Researcher: The target is deoxyuridine 5'-triphosphate nucleotidohydrolase.

Target sequence: MFHVKYVSVHENAKAPHCASTGAAGHDLYSVEQVDILPGQRALISTGIKMQIPSGYFGNIRDRSGLAWKHGLHTLAGVIDSDYTGVVKVVLMNLSDTPYTVSVGERIAQIIFQQCEATTFVQVTDLDDTLRNAGGFGSTGST

Starting minibinder: MSVDEEIRAALRRIREIYLRERSDEIRLRINGREGILPFKDIPSEEALDARLDRLFEQLREYPRRRPGEPIELEVEPA

Structure prediction before any mutation:
């Protein structure tokens, strides 16, 4: 069972909420009213601090309704397991109309994923593969 | 009139619409593209002014095709 401890640090904060049994993400709520004009972005507080278990990260993603109806798209979004500051959401307005985020509005979702501790080893060449430098479906045929 | 002066004039008009006409919504048109800004439930004049200050900064940074291109602003009660 995966548990994420959280602390509310704002009177308007709401606990992350899973919308349905099959949902991958938990809704994140705004504690503030924020205007986002076309082509602009905003940094929006959730009023929540999280303790994400080691070996995982939080991945903040769009809510489909906001993306489709209002052109709002999340930027950034990786919340590392050693980050215990207030979780904030960066929203970009890709539409041509203003959008106002309301206090208590669901502005994004967070998905928790495993990640590997990784080291990079520099080499002078790479081994051959079936794909090699062919990317973009080069090993798949029509 | 400078870009900053044009923005301030639009924001003063928004303030007048809210305070005098008590409209819950304001129509803001930026370069011919229109949106509705809700102005319901603003708890104080200080909160109103803070919101207008943030709008000022966004309008100053509004994306333009070329640096220095003017911005057309129209403000009406919704």
């Amino acid at each position: 069972m995966f548990h994420v401890k959280y602390v509310s640090v704002h009177e308007n904060a709401k606990a992350p909420h899973c919308a349905s049994t099959g949902a991958a993400g938990h809704d994140l709520y705004s504690v503030e009213q924020v205007d986002i004009l076309p082509g602009q972005r905003a940094l929006i507080s959730t009023g929540i601090k999280m303790q994400i278990p080691s070996g995982y990260f939080g991945n903040i993603r769009d809510r489909s309704g906001l993306a489709w109806k209002h052109g709002l798209h999340t930027l950034a979004g990786v919340i590392d397991s050693d980050y215990t500051g207030v979780v904030k959401v960066v929203l970009m307005n890709l539409s041509d109309t203003p959008y106002t985020v309301s206090v208590g509005e669901r502005i994004a979702q967070i998905i928790f994923q495993q990640c590997e501790a990784t080291t990079f080893v520099q080499v002078t060449d790479l081994d051959d593969t079936l794909r090699n430098a062919g990317g973009f479906g080069s090993t798949g045929s029509t | 009139m400078s870009v900053d002066e044009e923005i301030r004039a639009a924001l003063r008009r928004i303030r007048e619409i809210y305070l005098r006409e008590r409209s819950d919504e304001i129509r803001l048109r930026i370069n011919g593209r229109e949106g509705i800004l809700p102005f319901k439930d603003i708890p104080s004049e200080e909160a109103l002014d803070a919101r207008l200050d943030r709008l000022f900064e966004q309008l100053r940074e509004y994306p333009r095709r070329r640096p220095g291109e003017p911005i057309e602003l129209e403000v009406e009660p919704a």

Modeller: All the structures and binding outcomes here are computed predictions, not measurements.

Researcher: The first step is L55F. The binder's Leu55, on its second helix, rests against target Asp35 and Leu37. What does this do to predicted affinity?

Modeller: It reduces it, so the starting design remains the reference, our best so far. The variant has no reliable placement on the target. The rigid phenyl ring may fit poorly where leucine sits.

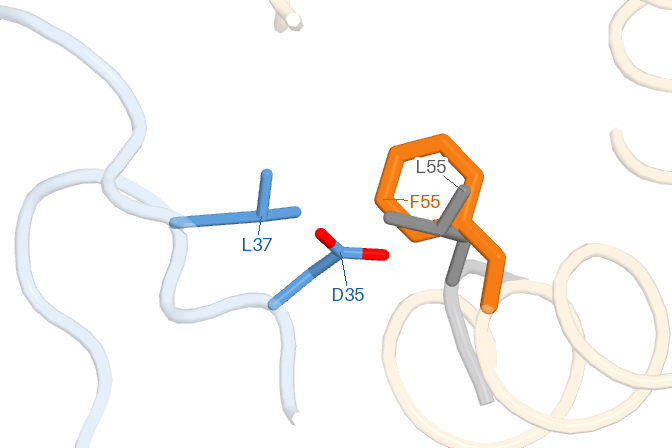
L55F near target Asp35 and Leu37, with the old side chain gray, the new one orange and target residues blue. The close-ups each come from a single predicted structure, whose polar contacts are dashed; some don't hold up in repeat predictions, and the text doesn't count them.

Researcher: What's L55G, at that same leucine, likely to do to binding?

Modeller: Likely diminish it, again with an uncertain pose. Glycine offers no side chain to cover target Leu37 and tends to destabilize helices. The position seems to need the right shape as well as some bulk.

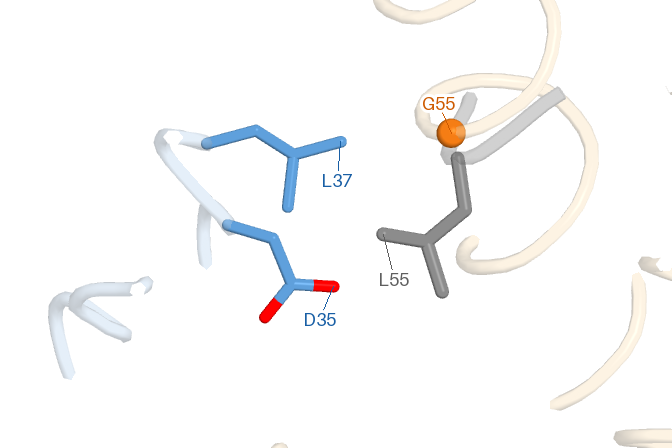
L55G near target Asp35 and Leu37.

Researcher: Take I30T with L37N. Binder Ile30, on the first strand, touches target Leu37, and the binder's own Leu37, on the second strand, touches target Pro98. Is the variant or the reference predicted to bind more tightly?

Modeller: The reference. The variant finds no dependable pose. Both substitutions put polar groups at nonpolar contacts, a plausible cost, but their effects can't be separated.

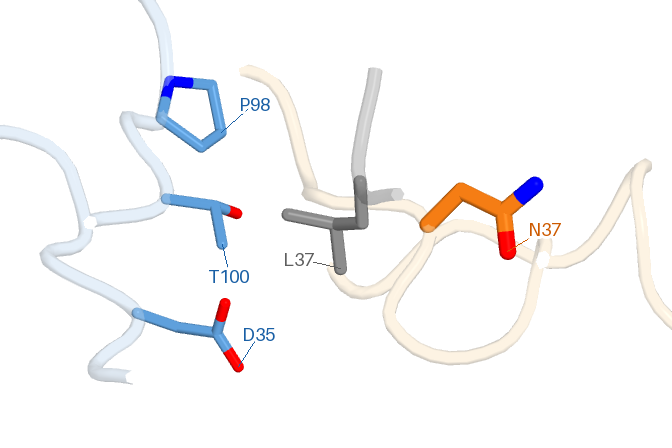
L37N near target Asp35, Pro98 and Thr100.

Researcher: Next, L37P with R51N. Binder Leu37 meets target Pro98, while Arg51, on the second helix, hydrogen-bonds to target Gln33 and forms a salt bridge with target Asp35. Is this bad news for binding?

Modeller: Yes, the prediction is worse, and the placement is unclear. Proline can disrupt a strand, and asparagine lacks arginine's reach and charge. Either or both could be responsible.

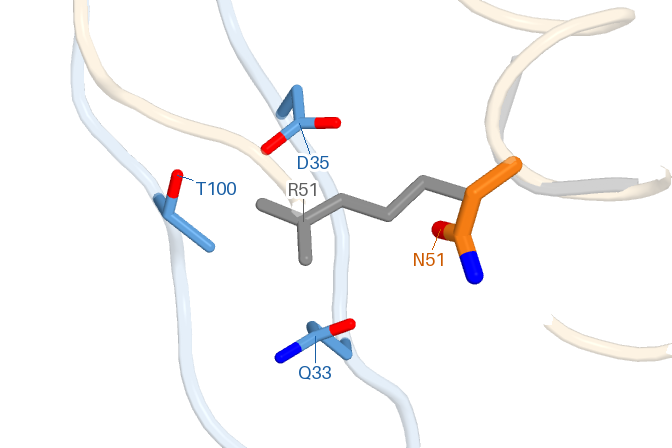
R51N overlaid on the earlier design's pose, near target Gln33, Asp35 and Thr100.

Researcher: Binder Ile14, on the first helix, has no lasting contact with the target. What does I14M do to affinity?

Modeller: It raises predicted affinity, and this variant becomes the reference. Met14 makes no lasting target contact either, so the interface doesn't explain the gain. Flexible methionine might settle better within the binder, but that is conjecture.

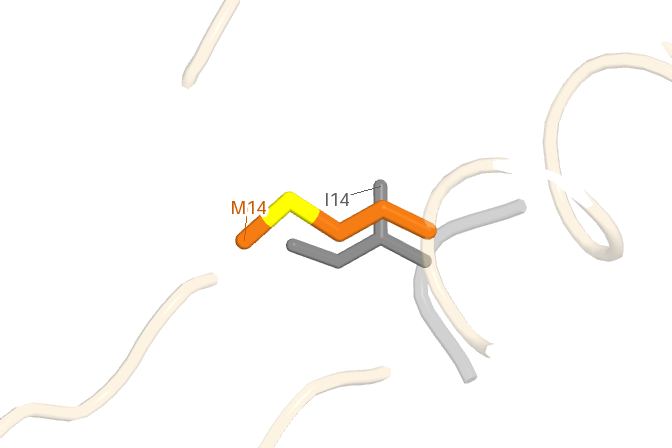
I14M, with no target residue close enough to be drawn.

Researcher: In this reference, binder Leu37 only grazes target Asp35, Pro98 and Thr100. What's L37V likely to do?

Modeller: Likely diminish binding greatly, with no trustworthy pose. Valine is hydrophobic and suits strands, but it is shorter and branches nearer the backbone. Leucine's shape may matter more than those light contacts suggest, perhaps within the binder too.

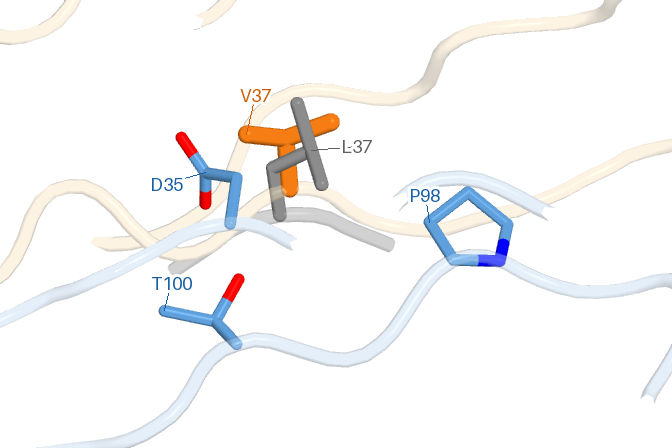
L37V overlaid on the earlier design's pose, near target Asp35, Pro98 and Thr100.

Researcher: Binder Tyr62, in the loop after the second helix, lies against target Pro38. Which is expected to bind more tightly, Y62W or the reference?

Modeller: Neither; they look equivalent, so tyrosine stays. Tryptophan touches target Leu37 as well as Pro38, while binder Pro63 loses its contact with target Gly39. The gain and loss may cancel, and either ring appears acceptable.

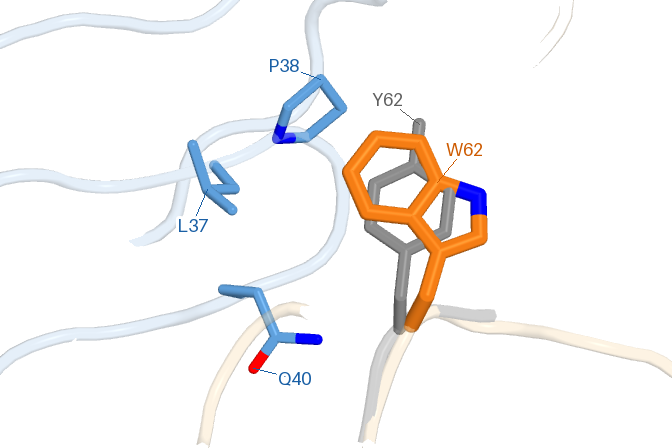
Y62W near target Leu37, Pro38 and Gln40.

Researcher: Binder Gln58, on the second helix, hydrogen-bonds to the backbone of target Asp35 and Leu37, and leans on target Leu37 and Gln40. Is Q58A bad news?

Modeller: It's predicted to be neither good nor bad, and isn't kept. Alanine gives up those bonds but still touches target Leu37, and it makes a backbone hydrogen bond with target Gln40. Binder Pro63 gains contact with that glutamine, while binder Leu55 loses target Leu37. Hydrogen bonds may earn little when the same groups could bond to water instead.

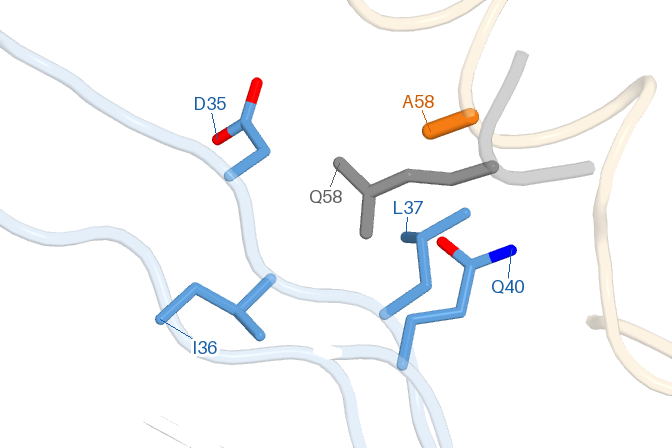
Q58A near target Asp35, Ile36, Leu37 and Gln40.

Researcher: Now Q58A comes with P63A. Binder Gln58 has those same contacts, and the loop residue Pro63 touches target Gly39. What happens to predicted affinity?

Modeller: It falls, and the pose becomes uncertain. Since Q58A alone is neutral, this points to P63A or to the combination. Proline may stiffen the loop, which could matter more once glutamine's hydrogen bonds are gone.

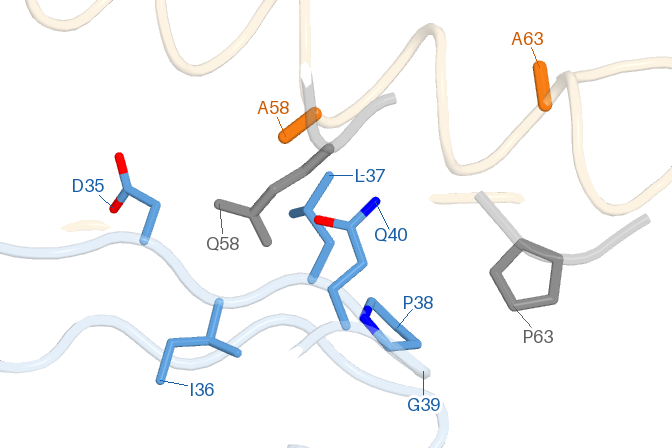
Q58A and P63A beside the target stretch from Asp35 to Gln40.

Researcher: Binder Leu28, on the first strand, just brushes target Leu37. What's L28R likely to do to binding?

Modeller: Likely diminish it severely. No convincing pose emerges. A long, charged side chain probably suits neither the target's nonpolar leucine nor the binder's own packing here.

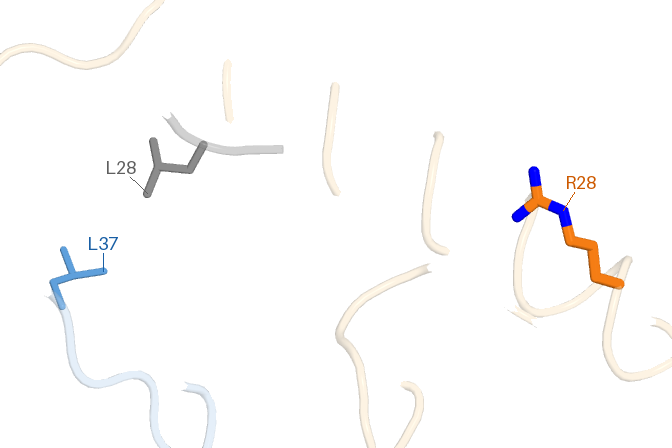
L28R overlaid on the earlier design's pose, near target Leu37.

Researcher: Binder Arg33, on the second strand, lies against target Asp96 and forms a salt bridge with it. Which is predicted to bind more tightly, R33M or the reference?

Modeller: R33M, by a wide margin, so it becomes the reference. Methionine leaves Asp96 and nestles against target Pro38 and Pro98. Other contacts shift too: binder Leu28 settles on target Leu37, and binder Arg54 gains a salt bridge with target Glu32 and contact with target Val34. Binder Leu59, Glu61 and Tyr62 lose their contacts with target Leu37, Gln40 and Pro38, respectively. Covering the nonpolar proline rings, with the accompanying adjustment, seems worth more than the old salt bridge.

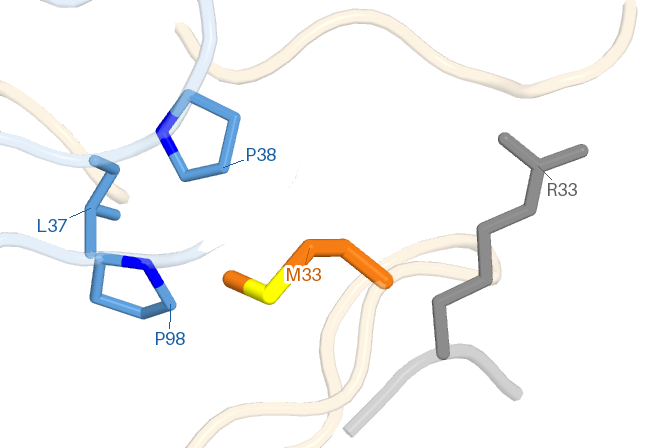
R33M near target Leu37, Pro38 and Pro98, with the old binder overlaid on the new pose.

Researcher: Consider L37M with L55V. Binder Leu37 touches target Pro98, and binder Leu55 touches target Asp35 and Leu37. Is this bad news?

Modeller: Yes, predicted binding is far worse, with no settled placement. Both replacements are hydrophobic, but their shapes differ from leucine's, and valine is less comfortable in a helix. Neither can be singled out, though the result agrees with the earlier losses at both positions.

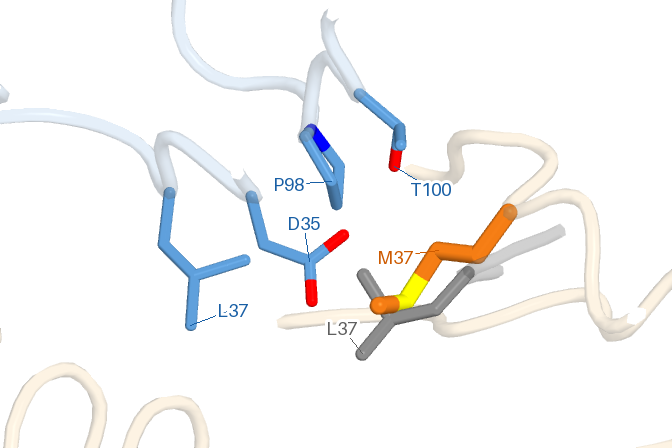
L37M near target Asp35, Leu37, Pro98 and Thr100.

Researcher: Binder Lys40, in a loop, makes a backbone hydrogen bond to target Gln33. What does K40P do to affinity?

Modeller: It sharply reduces predicted affinity. Proline touches Gln33, but the hydrogen bond is gone. Binder Met33 moves from target Pro38 and Pro98 to Asp96, and binder Leu28 loses target Leu37, while binder Leu59 and Glu61 regain their earlier contacts. Proline has no backbone NH and restricts the loop, which may undo the arrangement that comes with Met33.

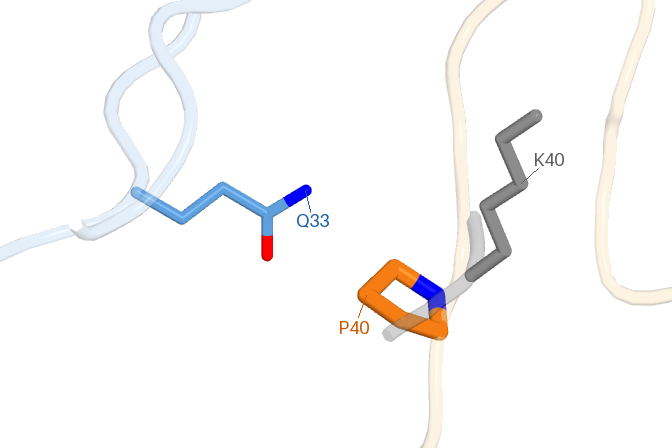
K40P near target Gln33.

Researcher: Binder Arg51 rests on and hydrogen-bonds to target Gln33, and pairs with target Asp35. What's R51E likely to do?

Modeller: Likely diminish binding drastically, and the pose is unresolved. Glutamate can't form that salt bridge and would probably repel the aspartate.

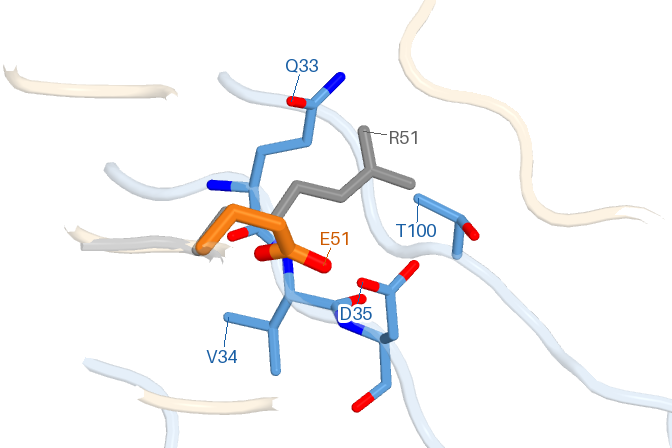
R51E overlaid on the earlier design's pose, near target Gln33, Val34, Asp35 and Thr100.

Researcher: And R51H, replacing the same arginine beside target Gln33 and Asp35? Does the variant or the reference bind more tightly?

Modeller: The reference is predicted to, by far, and the variant has no reliable pose. Histidine is shorter and mostly uncharged at neutral pH. Avoiding repulsion therefore seems insufficient, and the site probably needs arginine's reach and positive charge.

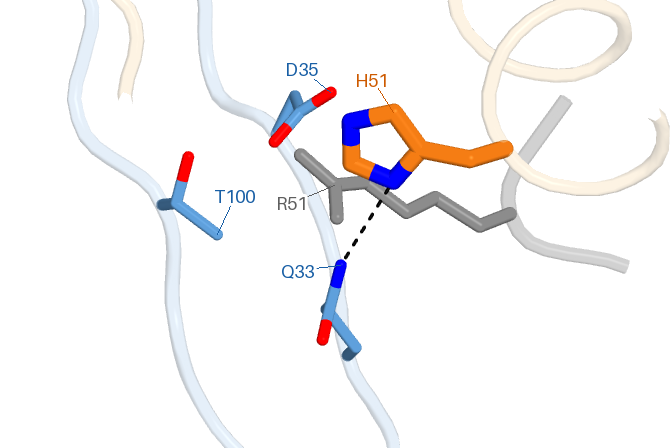
R51H near target Gln33, Asp35 and Thr100.

Researcher: Next come I30V and E61S. In this reference, neither binder Ile30 on the first strand nor Glu61 on the second helix keeps a steady target contact. Is the pair bad news?

Modeller: No, it's good news in the prediction, and both are carried into the new reference. Val30 still has no steady contact, and Ser61 only skims target Gln40, which explains little. Removing a negative charge near a patch with several acidic residues might help, but neither substitution is tested alone.

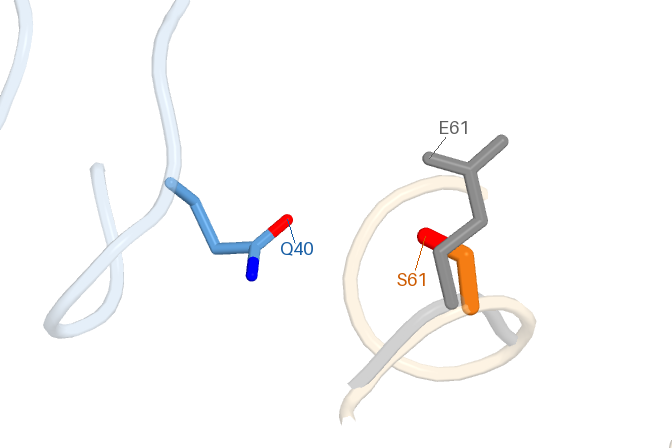
E61S near target Gln40.

Researcher: Binder Met33 now touches target Leu37, Pro38 and Pro98. What does M33R do to affinity?

Modeller: It greatly reduces predicted affinity. Arginine restores the salt bridge with target Asp96 but abandons the nonpolar patch. Binder Arg54 loses its salt bridge with target Glu32, binder Lys40 its bond to target Gln33, and binder Leu37 its contact with target Asp35. Contacts gained by binder Arg54, Leu55 and Leu59 apparently don't compensate. This reversal supports the preference for methionine in a second background.

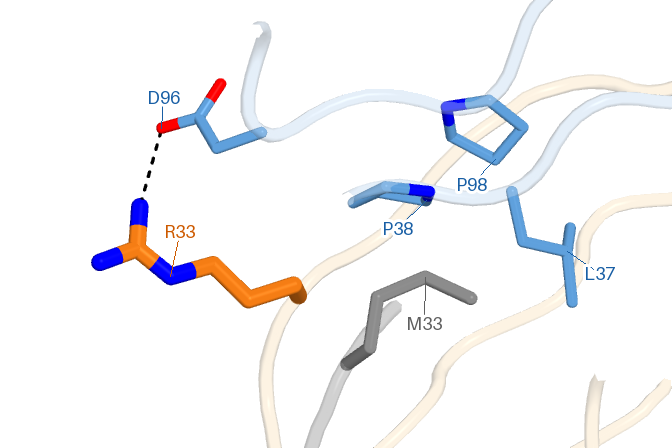
M33R near target Leu37, Pro38, Asp96 and Pro98.

Researcher: Binder Arg54, on the second helix, forms a salt bridge with target Glu32, touches target Val34 and hydrogen-bonds to the backbone of target Leu43. What's R54K likely to do?

Modeller: Likely nothing much, so arginine stays. Lysine keeps all those interactions, suggesting that either long, positive side chain serves.

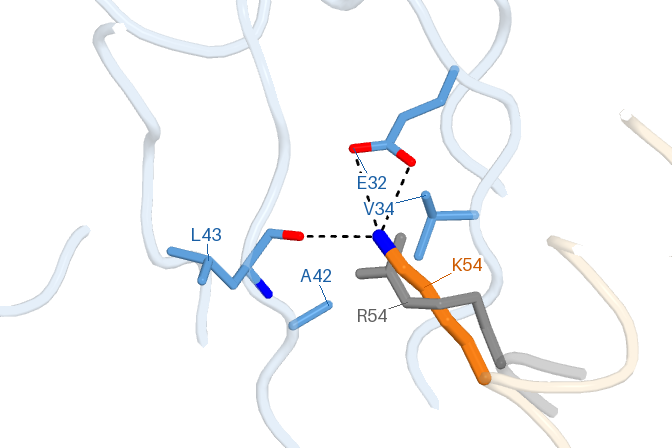
R54K near target Glu32, Val34, Ala42 and Leu43.

Researcher: Which design is best overall?

Modeller: The one carrying I14M, I30V, R33M and E61S. It has a confidently modelled interface and is predicted to bind far better than the starting design.

Final sequence: MSVDEEIRAALRRMREIYLRERSDEIRLRVNGMEGILPFKDIPSEEALDARLDRLFEQLRSYPRRRPGEPIELEVEPA

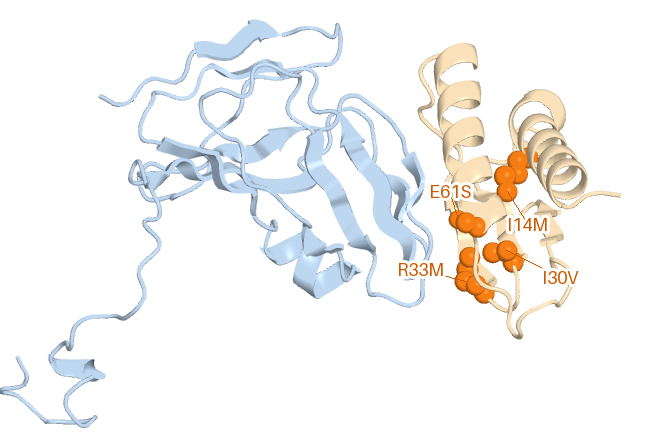
The final complex, with the target pale blue, the binder pale orange and side chains that differ from the start shown as orange spheres.

Researcher: What does this target want from a binder?

Modeller: The predictions favor nonpolar cover for target Leu37, Pro38 and Pro98. Binder Met33 reaches all three and is much preferred to an arginine paired with target Asp96. Leucines at binder positions 28, 37 and 55 complete that cover, and every variant replacing any of them fares worse, even with hydrophobic substitutes.

Alongside, they favor long, positive side chains facing the target's acids: arginine at binder position 51 for Asp35, and arginine or lysine at 54 for Glu32. Binder position 40 seems to need a backbone able to hydrogen-bond to target Gln33. There is more freedom at binder position 62, which accepts tyrosine or tryptophan, and at 58, where alanine is tolerated while Pro63 remains.

The predictions argue against charge on the nonpolar patch, reshaping those leucines, proline at binder position 40, and a short or acidic residue at 51.